The target was a DUF732 domain-containing protein, possibly a single domain of it. Its site combined helical surface, both hydrophobic and charged, with neighbouring loops, and the binder was an antibody Fv.

Target sequence: MAGAVACSPAPADEPILPREKVDQKAWQTDFERTYPDGTFSFERIYKLIADTCDDSDDELNMQVAIAHDNGTMDNLDGLRMGMRYVCPTRVDRIDAAVKSVNSR

Starting heavy and light chains: VH: QVQLQESGPGLVKPSETLSLTCTVSGGSIKNKFQEWTWIRQSPGKGLEWIGHIYSGGRAYYNPSLKSRLTISIDTSKTQFSLKLSSVTAADTAIYYCVRLQGKSSNDIWGQGTMVTVSS VL: DIQMTQSPSSLSASVGDRVTITCQASQDISNYLNWYQQKPGKAPKLLIYDASKLQTGVPSRFSGSGSGTDFTFTISSLQPEDIATYFCQHRYSNLFAFGGGTKVEIK

This is the structural model for those sequences.
């Protein structure tokens, strides 16, 4: 980093980021680019995503199974996007759930 | 055009379970971020949020009603429902189903159905 | 649990008057507050969202202001068709609650 003061990264010690640490502006930008007909509301969707971040493997598998059975697997992209902003170290759990459901 | 219509009995006896269904027409209820919502309005008390459910099945409830309340969704029938157990006269109200989406500018309200709790 | 205190509960004013209604939240809700109009036998209609943003098709005589805990709704020049009950609603977090309402009548 040219001219960087010793800019140590903060420890990545929270698996689920509290509201004040979430980059809401970046999330809104990605959301509105991906879903031009959708309306982003951080205050309405943060809790949904944080709860999803905290789901057990069984709960995630059930959500993926529901999406598979209903033909709504593209709804999982919205969850992945939210998890990248709220619990970035846990996003791969969705992909693991998809793999688990598809191998049944 | 998305439209919401409440249905269910207009009269429920005390201590029984109030059961209502909202039928959604002219659109899908599969969008992950829409909030399929129940709101009631009693005479003189104004409007009260009951709870809402997302298409994945996750529901959130008003704490004052949570112990008696279940909201469920059936995406294949484009319906979501309310069950409120152990009703009393205090549960007499007009019940609305509402689709909430992000900011309020696209909220869609049903026309409401009156439910009376009486012996 | 966020409670909304709305005042007054009713008011009576002449056509052309400026009308002001207030809501107070029991905690900081930023700008996540809406104003609704309800006419008898109808579902509530959104007028103002995010404290100050006018919904499409709503006349500019309606306005809202405030943030945090104190919010104001104003009709700059009351018209006969504005006879209704007005409600505030917070949307902070994934919960919401309504104020008790203000019935507006013409003198």
């Amino acid at each position: 980093m040219a001219g960087a003061v010793a800019c140590s990264p903060a420890p990545a010690d929270e698996p689920i980021l509290p509201r004040e640490k979430v980059d809401q502006k970046a999330w809104q930008t990605d959301f509105e680019r991906t879903y031009p007909d959708g309306t982003f509301s951080f205050e309405r969707i943060y809790k949904l995503i944080a709860d999803t971040c905290d789901d057990s493997d069984d709960e995630l598998n059930m959500q993926v199974a529901i999406a598979h059975d209903n033909g709504t697997m593209d709804n999982l992209d919205g969850l992945r996007m939210g998890m990248r902003y709220v619990c970035p170290t846990r996003v791969d759990r969705i992909d693991a759930a998809v793999k688990s459901v598809n191998s049944r | 055009q998305v439209q919401l219509q409440e249905s269910g009995p207009g009269l429920v006896k005390p201590s029984e379970t109030l059961s209502l269904t909202c039928t959604v027409s002219g659109g899908s209820i599969k969008n992950k971020f829409q909030e399929w919502t129940w709101i009631r309005q009693s005479p003189g008390k104004g409007l009260e949020w009951i709870g809402h459910i997302y298409s994945g099945g996750r529901a959130y409830y008003n704490p004052s009603l949570k112990s008696r309340l279940t909201i469920s969704i059936d995406t294949s029938k484009t319906q979501f429902s309310l069950k409120l157990s152990s009703v009393t006269a205090a549960d007499t109200a007009i019940y609305y189903c509402v689709r909430l989406q992000g900011k309020s500018s696209n909220d869609i309200w049903g026309q409401g159905t009156m439910v009376t709790v009486s012996s | 649990d966020i409670q909304m205190t709305q005042s007054p509960s009713s008011l009576s004013a002449s056509v052309g008057d400026r009308v002001t209604i207030t809501c107070q939240a029991s905690q900081d809700i930023s700008n996540y507050l809406n104003w609704y109009q309800q006419k008898p036998g109808k579902a509530p209609k959104l007028l103002i969202y995010d404290a100050s943003k006018l919904q499409t098709g709503v006349p500019s005589r309606f306005s809202g202001s405030g943030s945090g805990t104190d919010f104001t709704f104003t009709i700059s020049s009351l018209q006969p068709e504005d006879i209704a009950t007005y409600f505030c609603q917070h949307r902070y977090s994934n919960l919401f609650a309504f104020g008790g309402g203000t019935k507006v009548e013409i003198k």

Residues are numbered sequentially along each chain, not by an antibody scheme. Every structure and outcome here was predicted, and none was measured.

In the starting model, heavy Phe33 lay against target Phe31, Ile45, Leu48 and Gly78. Heavy CDR-H2 faced the target helix bearing Lys47 and Asp51, while heavy Glu35 and light CDR-L3 met target Arg44.

## Heavy 102 and 103

The first variant, heavy Gly102Gln/Lys103His, changed CDR-H3 residues that only brushed the target around Thr39 and Ser41. Predicted affinity was lower than for the starting design. Gln102 hydrogen-bonded to target Arg44 and His103 rested on target Thr39, but the backbones of light Ser93 and Leu95 lost their bonds to Arg44. The glutamine may have competed for an arginine that was already well held.

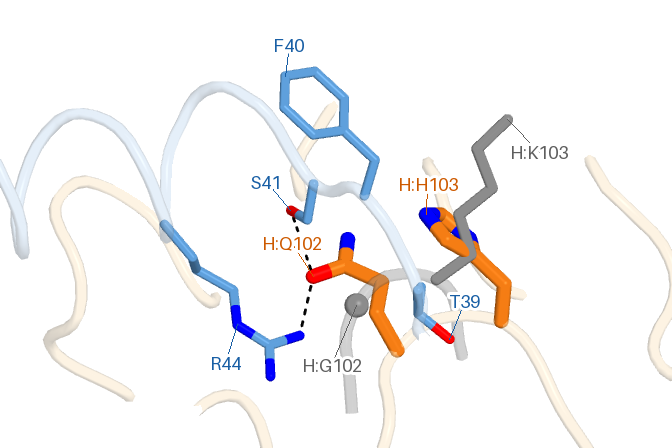
Heavy Gly102Gln/Lys103His near target Thr39, Ser41 and Arg44, with old side chains gray, new ones orange and target residues blue. Only one of the repeated predictions is pictured each time, with dashes for its possible hydrogen bonds; some don't hold up in repeat predictions, and the text doesn't count them.

## Heavy 35 and 52

Heavy Glu35Pro/His52Asn replaced the CDR-H1 glutamate that formed a salt bridge with target Arg44 and a histidine that grazed the same arginine. The pair was expected to hurt badly, and no reliable pose emerged. Losing the countercharge was a plausible cause, although proline could also have distorted the strand, and the asparagine's part was unknown.

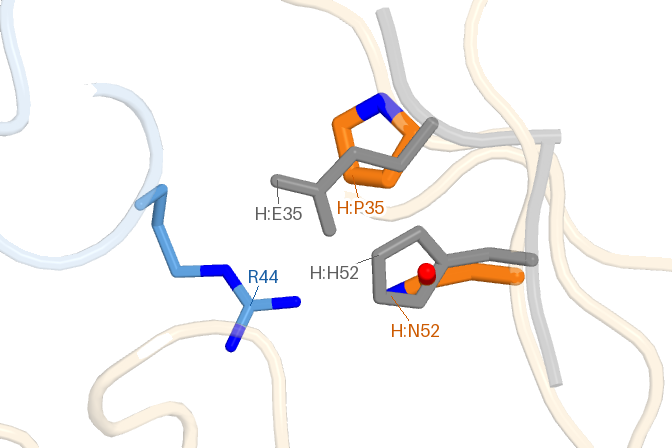
Heavy Glu35Pro/His52Asn beside target Arg44, overlaid on the earlier pose.

## Heavy 58 and light 95

Heavy Arg58Ile came with light Leu95Pro. The arginine had lain against target Leu48 and Asp51 and paired with Asp55, while the leucine's backbone bonded to target Arg44. This variant was far inferior by the score and could not be placed with confidence. Isoleucine cannot form a salt bridge and proline constrains the backbone, so either edit could have been responsible.

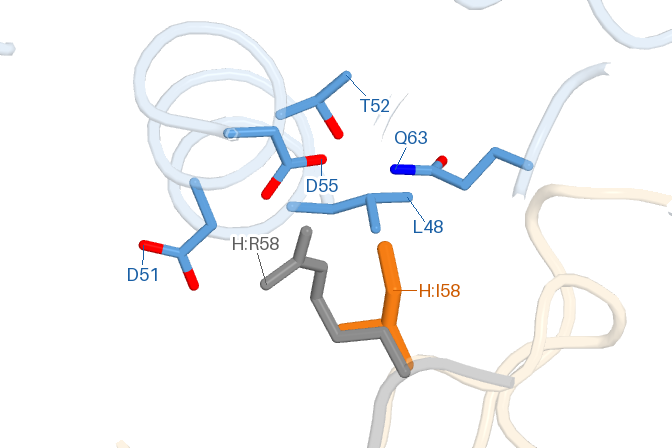
Heavy Arg58Ile near target Leu48, Asp51 and Asp55, overlaid on the earlier pose.

## Heavy 54 and 56

In CDR-H2, heavy Tyr54Phe/Gly56Lys altered a tyrosine that touched target Leu48 and bonded to the Arg44 backbone, and a glycine that skimmed target Ile66. The edits were predicted to destabilize the complex severely, and the pose was uncertain. Either the missing hydroxyl or a charge introduced near target leucines might have explained it.

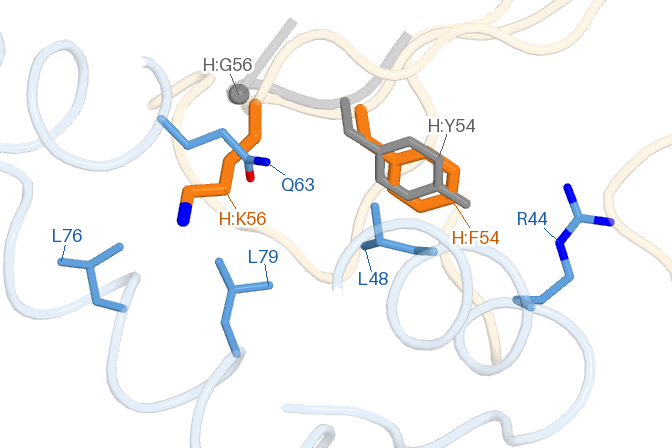
Heavy Tyr54Phe/Gly56Lys near target Arg44, Leu48 and Leu79, overlaid on the earlier pose.

## Heavy 54

Heavy Tyr54Phe was next tried alone, removing the hydroxyl that bonded to the target Arg44 backbone. Predicted affinity was essentially unchanged, and the starting design remained the current lead. The ring still lay on target Leu48. The hydroxyl thus appeared dispensable, which pointed to Lys56 as the likelier problem in the previous pair.

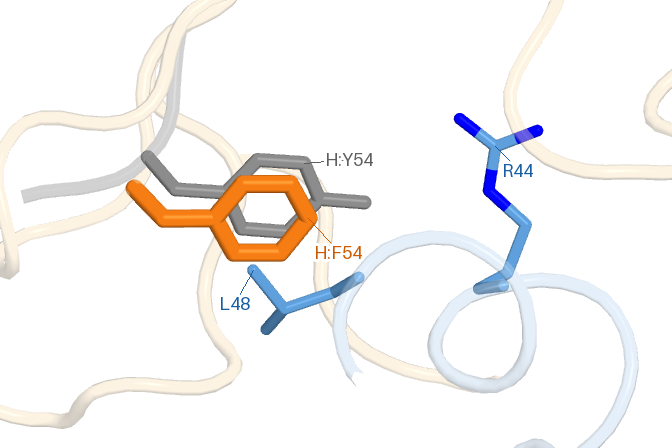
Heavy Tyr54Phe beside target Arg44 and Leu48.

## Heavy 56 and light 95

Heavy Gly56Leu and light Leu95Asp replaced the glycine near target Ile66 and the leucine whose backbone held target Arg44. Together they were expected to enhance affinity, and the variant became the current lead. Leu56 settled against target Ala67, Asn75 and Leu79, Asp95 kept the backbone bond, and light Asn94 gained a bond to the Arg44 backbone. Filling a largely nonpolar hollow probably helped, but so might an acidic residue near the arginine.

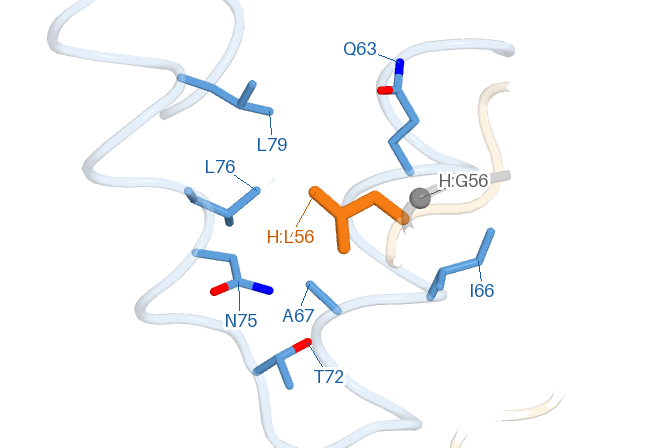
Heavy Gly56Leu among target Ile66, Ala67, Asn75 and Leu79.

## Heavy 100

Heavy Leu100Phe enlarged a CDR-H3 residue on the fringe of target Arg44. The predicted effect was negligible, and the edit was not kept. Phe100 found no lasting target contact. Light Phe96 now touched Arg44 while light Asn94 lost its bonds there, changes that may have offset each other.

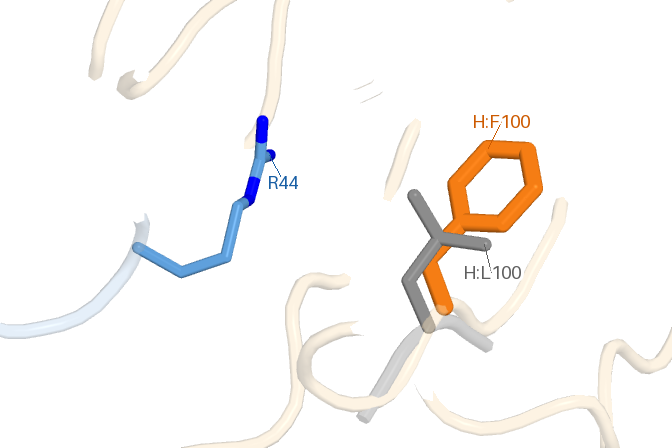
Heavy Leu100Phe near target Arg44.

## Heavy 56 and light 95 again

Heavy Leu56Ile changed the side chain lying on target Ala67, Asn75 and Leu79, while light Asp95Leu restored the original residue beside target Arg44. This combination was inferior to the current lead by the score. Ile56 no longer reached Ala67, and light Asn94 lost its bond to the Arg44 backbone. Isoleucine's earlier branching may have suited the hollow less well, or the aspartate may have been missed.

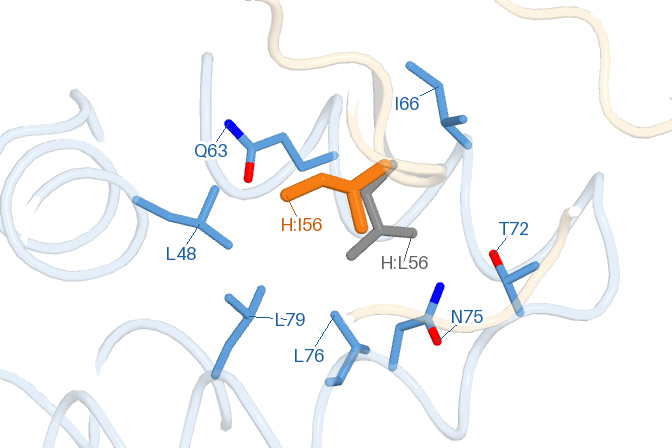
Heavy Leu56Ile near target Ile66, Asn75 and Leu79.

## Heavy 32 and 101

Heavy Lys32Val/Gln101Gly shortened a CDR-H1 lysine lying along target Tyr35, Asn75 and Gly78, and a CDR-H3 glutamine that scarcely met target Thr39. The pair was predicted to stabilize the complex and was carried forward. Val32 stayed on Asn75 and Gly78, heavy Asn31 and Phe33 now reached target Tyr35, and heavy Lys103 paired with target Glu32. Trimming the side chains may have let the loops settle closer, though neither edit was tested alone.

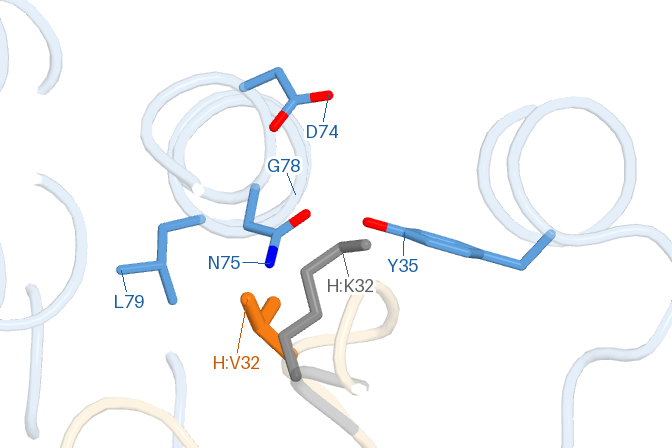
Heavy Lys32Val near target Tyr35, Asn75 and Gly78.

## Heavy 56

Heavy Leu56Tyr put an aromatic ring where leucine now touched target Gln63, Ile66, Ala67 and Leu79. Predicted affinity fell sharply. The pose shifted, and of those partners the tyrosine kept only Gln63 and Leu79. The hollow apparently could not accept so large and rigid a side chain without displacing the antibody.

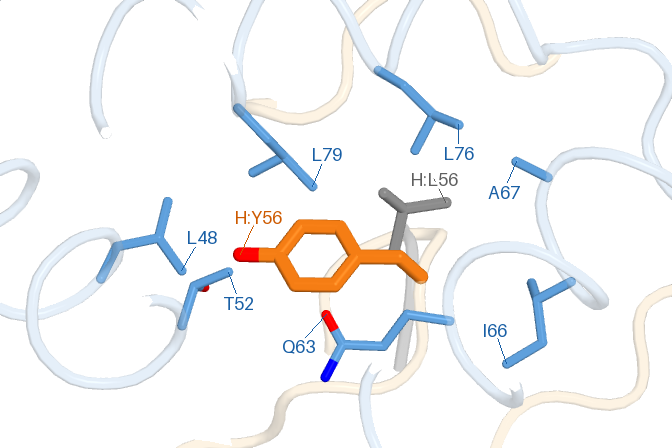
Heavy Leu56Tyr among target Gln63, Ile66, Ala67 and Leu79.

## Heavy 32 and light 94

Heavy Val32Gln was combined with light Asn94Asp. The valine had rested on target Asn75 and Gly78, and the asparagine was only loosely near target Arg44 and Lys47. By the score the variant was level with the current lead, which stood. Gln32 bonded to target Tyr35 and the Asn75 backbone, and Asp94 lay against Lys47, but heavy Asn31 and Ser104 lost contacts. The new polar interactions perhaps only repaid those losses and the cost of shedding water.

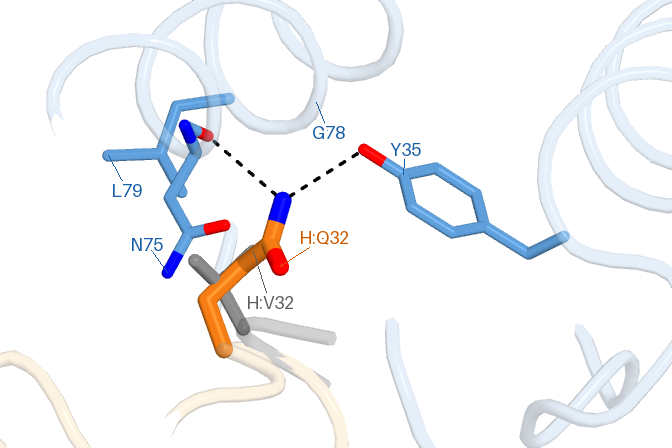
Heavy Val32Gln near target Tyr35, Asn75 and Gly78.

## Heavy 101

Heavy Gly101Tyr placed a large side chain where glycine had made only glancing contact with target Thr39. This edit was expected to help, and it joined the current lead. Tyr101 lay over target Asp37 and Gly38 and hydrogen-bonded to Asp37, while heavy Asn106 gained a bond to Thr39. A flat ring with a polar tip probably suited this loop, where glycine leaves the backbone exposed, enough to outweigh losses that included the salt bridge from heavy Lys103 to target Glu32.

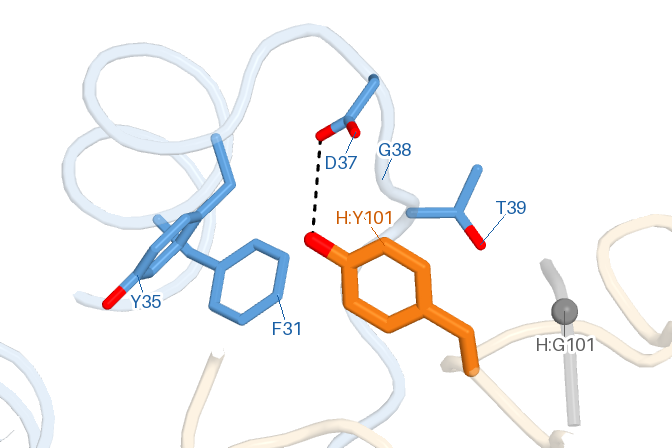
Heavy Gly101Tyr beside target Asp37, Gly38 and Thr39.

## Heavy 58 and light 94

Heavy Arg58Glu reversed the charge facing target Asp51 and Asp55, and light Asn94Ala trimmed a residue that bonded to target Arg44 and touched Lys47. The two were expected to reduce affinity greatly. Glu58 sat close to both aspartates, Ala94 made little contact, and light Asp95 lost its bond to Arg44. Repulsion in place of a salt bridge was the likeliest cause, possibly compounded by the looser light-chain loop.

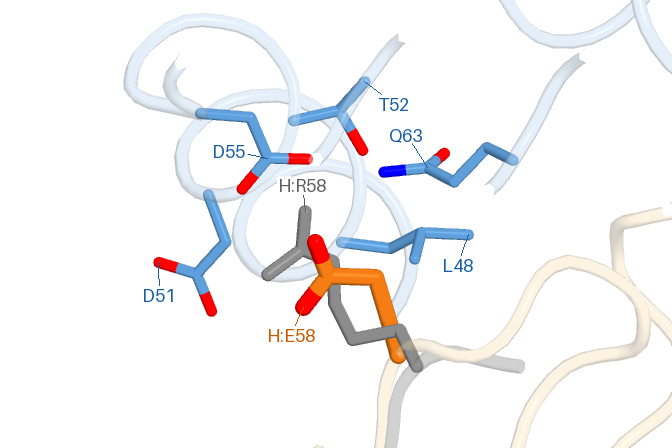
Heavy Arg58Glu near target Leu48, Asp51 and Asp55.

## Heavy 102 and light 92

Heavy Gly102Arg and light Tyr92Gly changed residues with only faint contacts, the first to target Thr39, Ser41 and Arg44, the second to target Glu43. The result was far inferior by the score. Gly92 gained a backbone bond to Arg44, but Arg102 found no firm partner, and heavy Tyr101 and Asn106 lost their holds on target Asp37 and Thr39. The arginine may have unsettled CDR-H3, although a glycine could also have loosened CDR-L3.

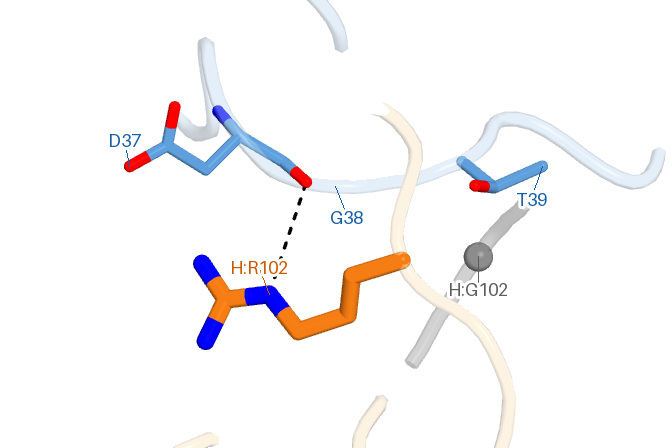
Heavy Gly102Arg near target Asp37, Gly38 and Thr39, with the old binder overlaid on the new pose.

## Light 92

Light Tyr92Leu changed only the tyrosine at the edge of target Glu43. It was expected neither to help nor to hurt, and was not adopted. Leucine made similarly slight contact, suggesting that the ring was unnecessary, though this did not show that glycine would be tolerated.

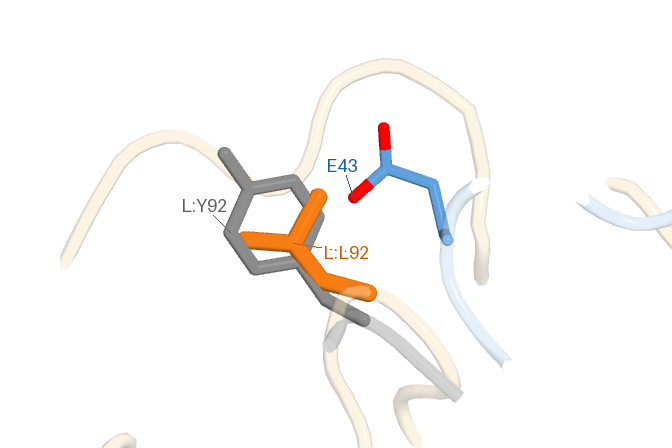
Light Tyr92Leu near target Glu43.

## Heavy 55

Heavy Ser55Glu lengthened a CDR-H2 residue that hardly reached target Ile66 and Asn75. Predicted affinity stayed about the same, so serine was retained. Glu55 hydrogen-bonded to target Thr72 and Asn75, but such bonds may merely have replaced those made with water.

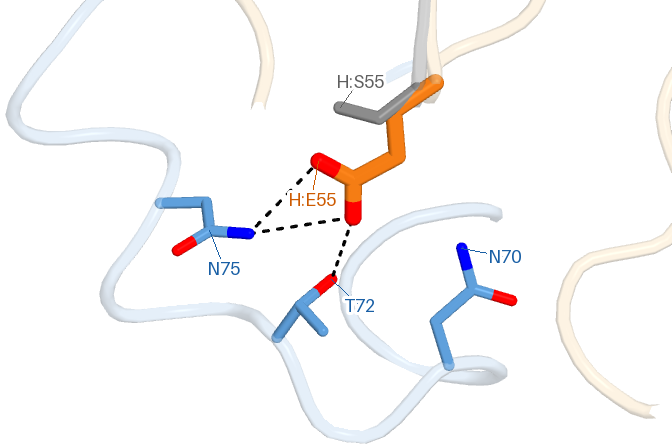
Heavy Ser55Glu near target Asn70, Thr72 and Asn75.

## Heavy 58 and light 32

Heavy Arg58Phe removed the arginine engaging target Asp51 and Asp55, while light Tyr32Asp replaced a CDR-L1 ring resting on target Glu43. The pair was predicted to destabilize the complex strongly, and no trustworthy pose was found. A lost salt bridge and an acid placed near Glu43 were both plausible causes.

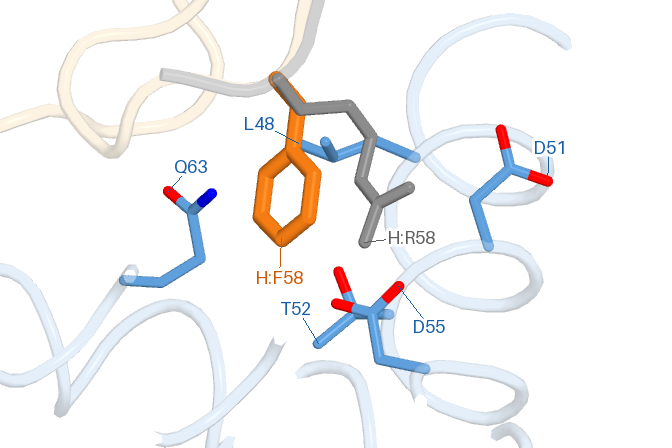
Heavy Arg58Phe near target Leu48, Asp51 and Asp55.

## What the predictions favored

The best design carried heavy Lys32Val/Gly56Leu/Gln101Tyr and light Leu95Asp. It was far superior to the start by the score, with a confidently modelled interface.

Final sequences: VH: QVQLQESGPGLVKPSETLSLTCTVSGGSIKNVFQEWTWIRQSPGKGLEWIGHIYSLGRAYYNPSLKSRLTISIDTSKTQFSLKLSSVTAADTAIYYCVRLYGKSSNDIWGQGTMVTVSS VL: DIQMTQSPSSLSASVGDRVTITCQASQDISNYLNWYQQKPGKAPKLLIYDASKLQTGVPSRFSGSGSGTDFTFTISSLQPEDIATYFCQHRYSNDFAFGGGTKVEIK

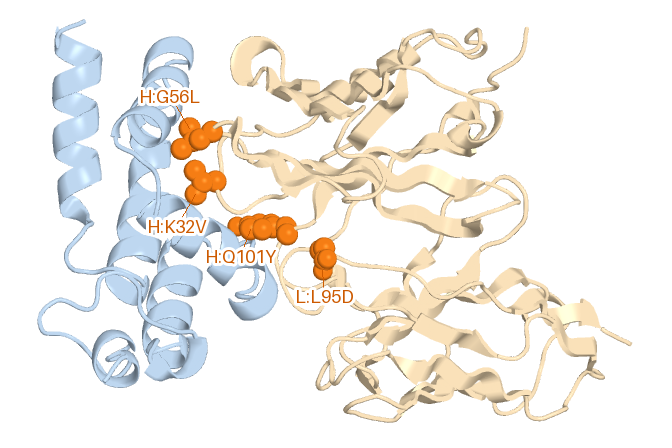
The final complex, with the target pale blue, the binder pale orange and side chains that differ from the start as orange spheres.

The predictions favored nonpolar packing on the target helices: heavy Phe33, never varied, against Phe31, Ile45 and Leu48, a ring at heavy 54 on Leu48, and leucine at heavy 56 by Ala67 and Leu79. Tyrosine at heavy 101 suited the target Asp37 loop. Heavy 32 accepted valine or glutamine, and light 92 tyrosine or leucine.

They also favored keeping complementary charges, with heavy Arg58 facing target Asp51 and Asp55, and heavy Glu35 joining the light CDR-L3 backbone, with aspartate at 95, around target Arg44. Every replacement of heavy Arg58, Glu35 or Gly102 fared worse, though always alongside another edit. The changes to avoid were therefore lost or reversed salt bridges, tyrosine or probably lysine at heavy 56, and probably long side chains at heavy 102. Extra hydrogen bonds alone did not reliably raise predicted affinity.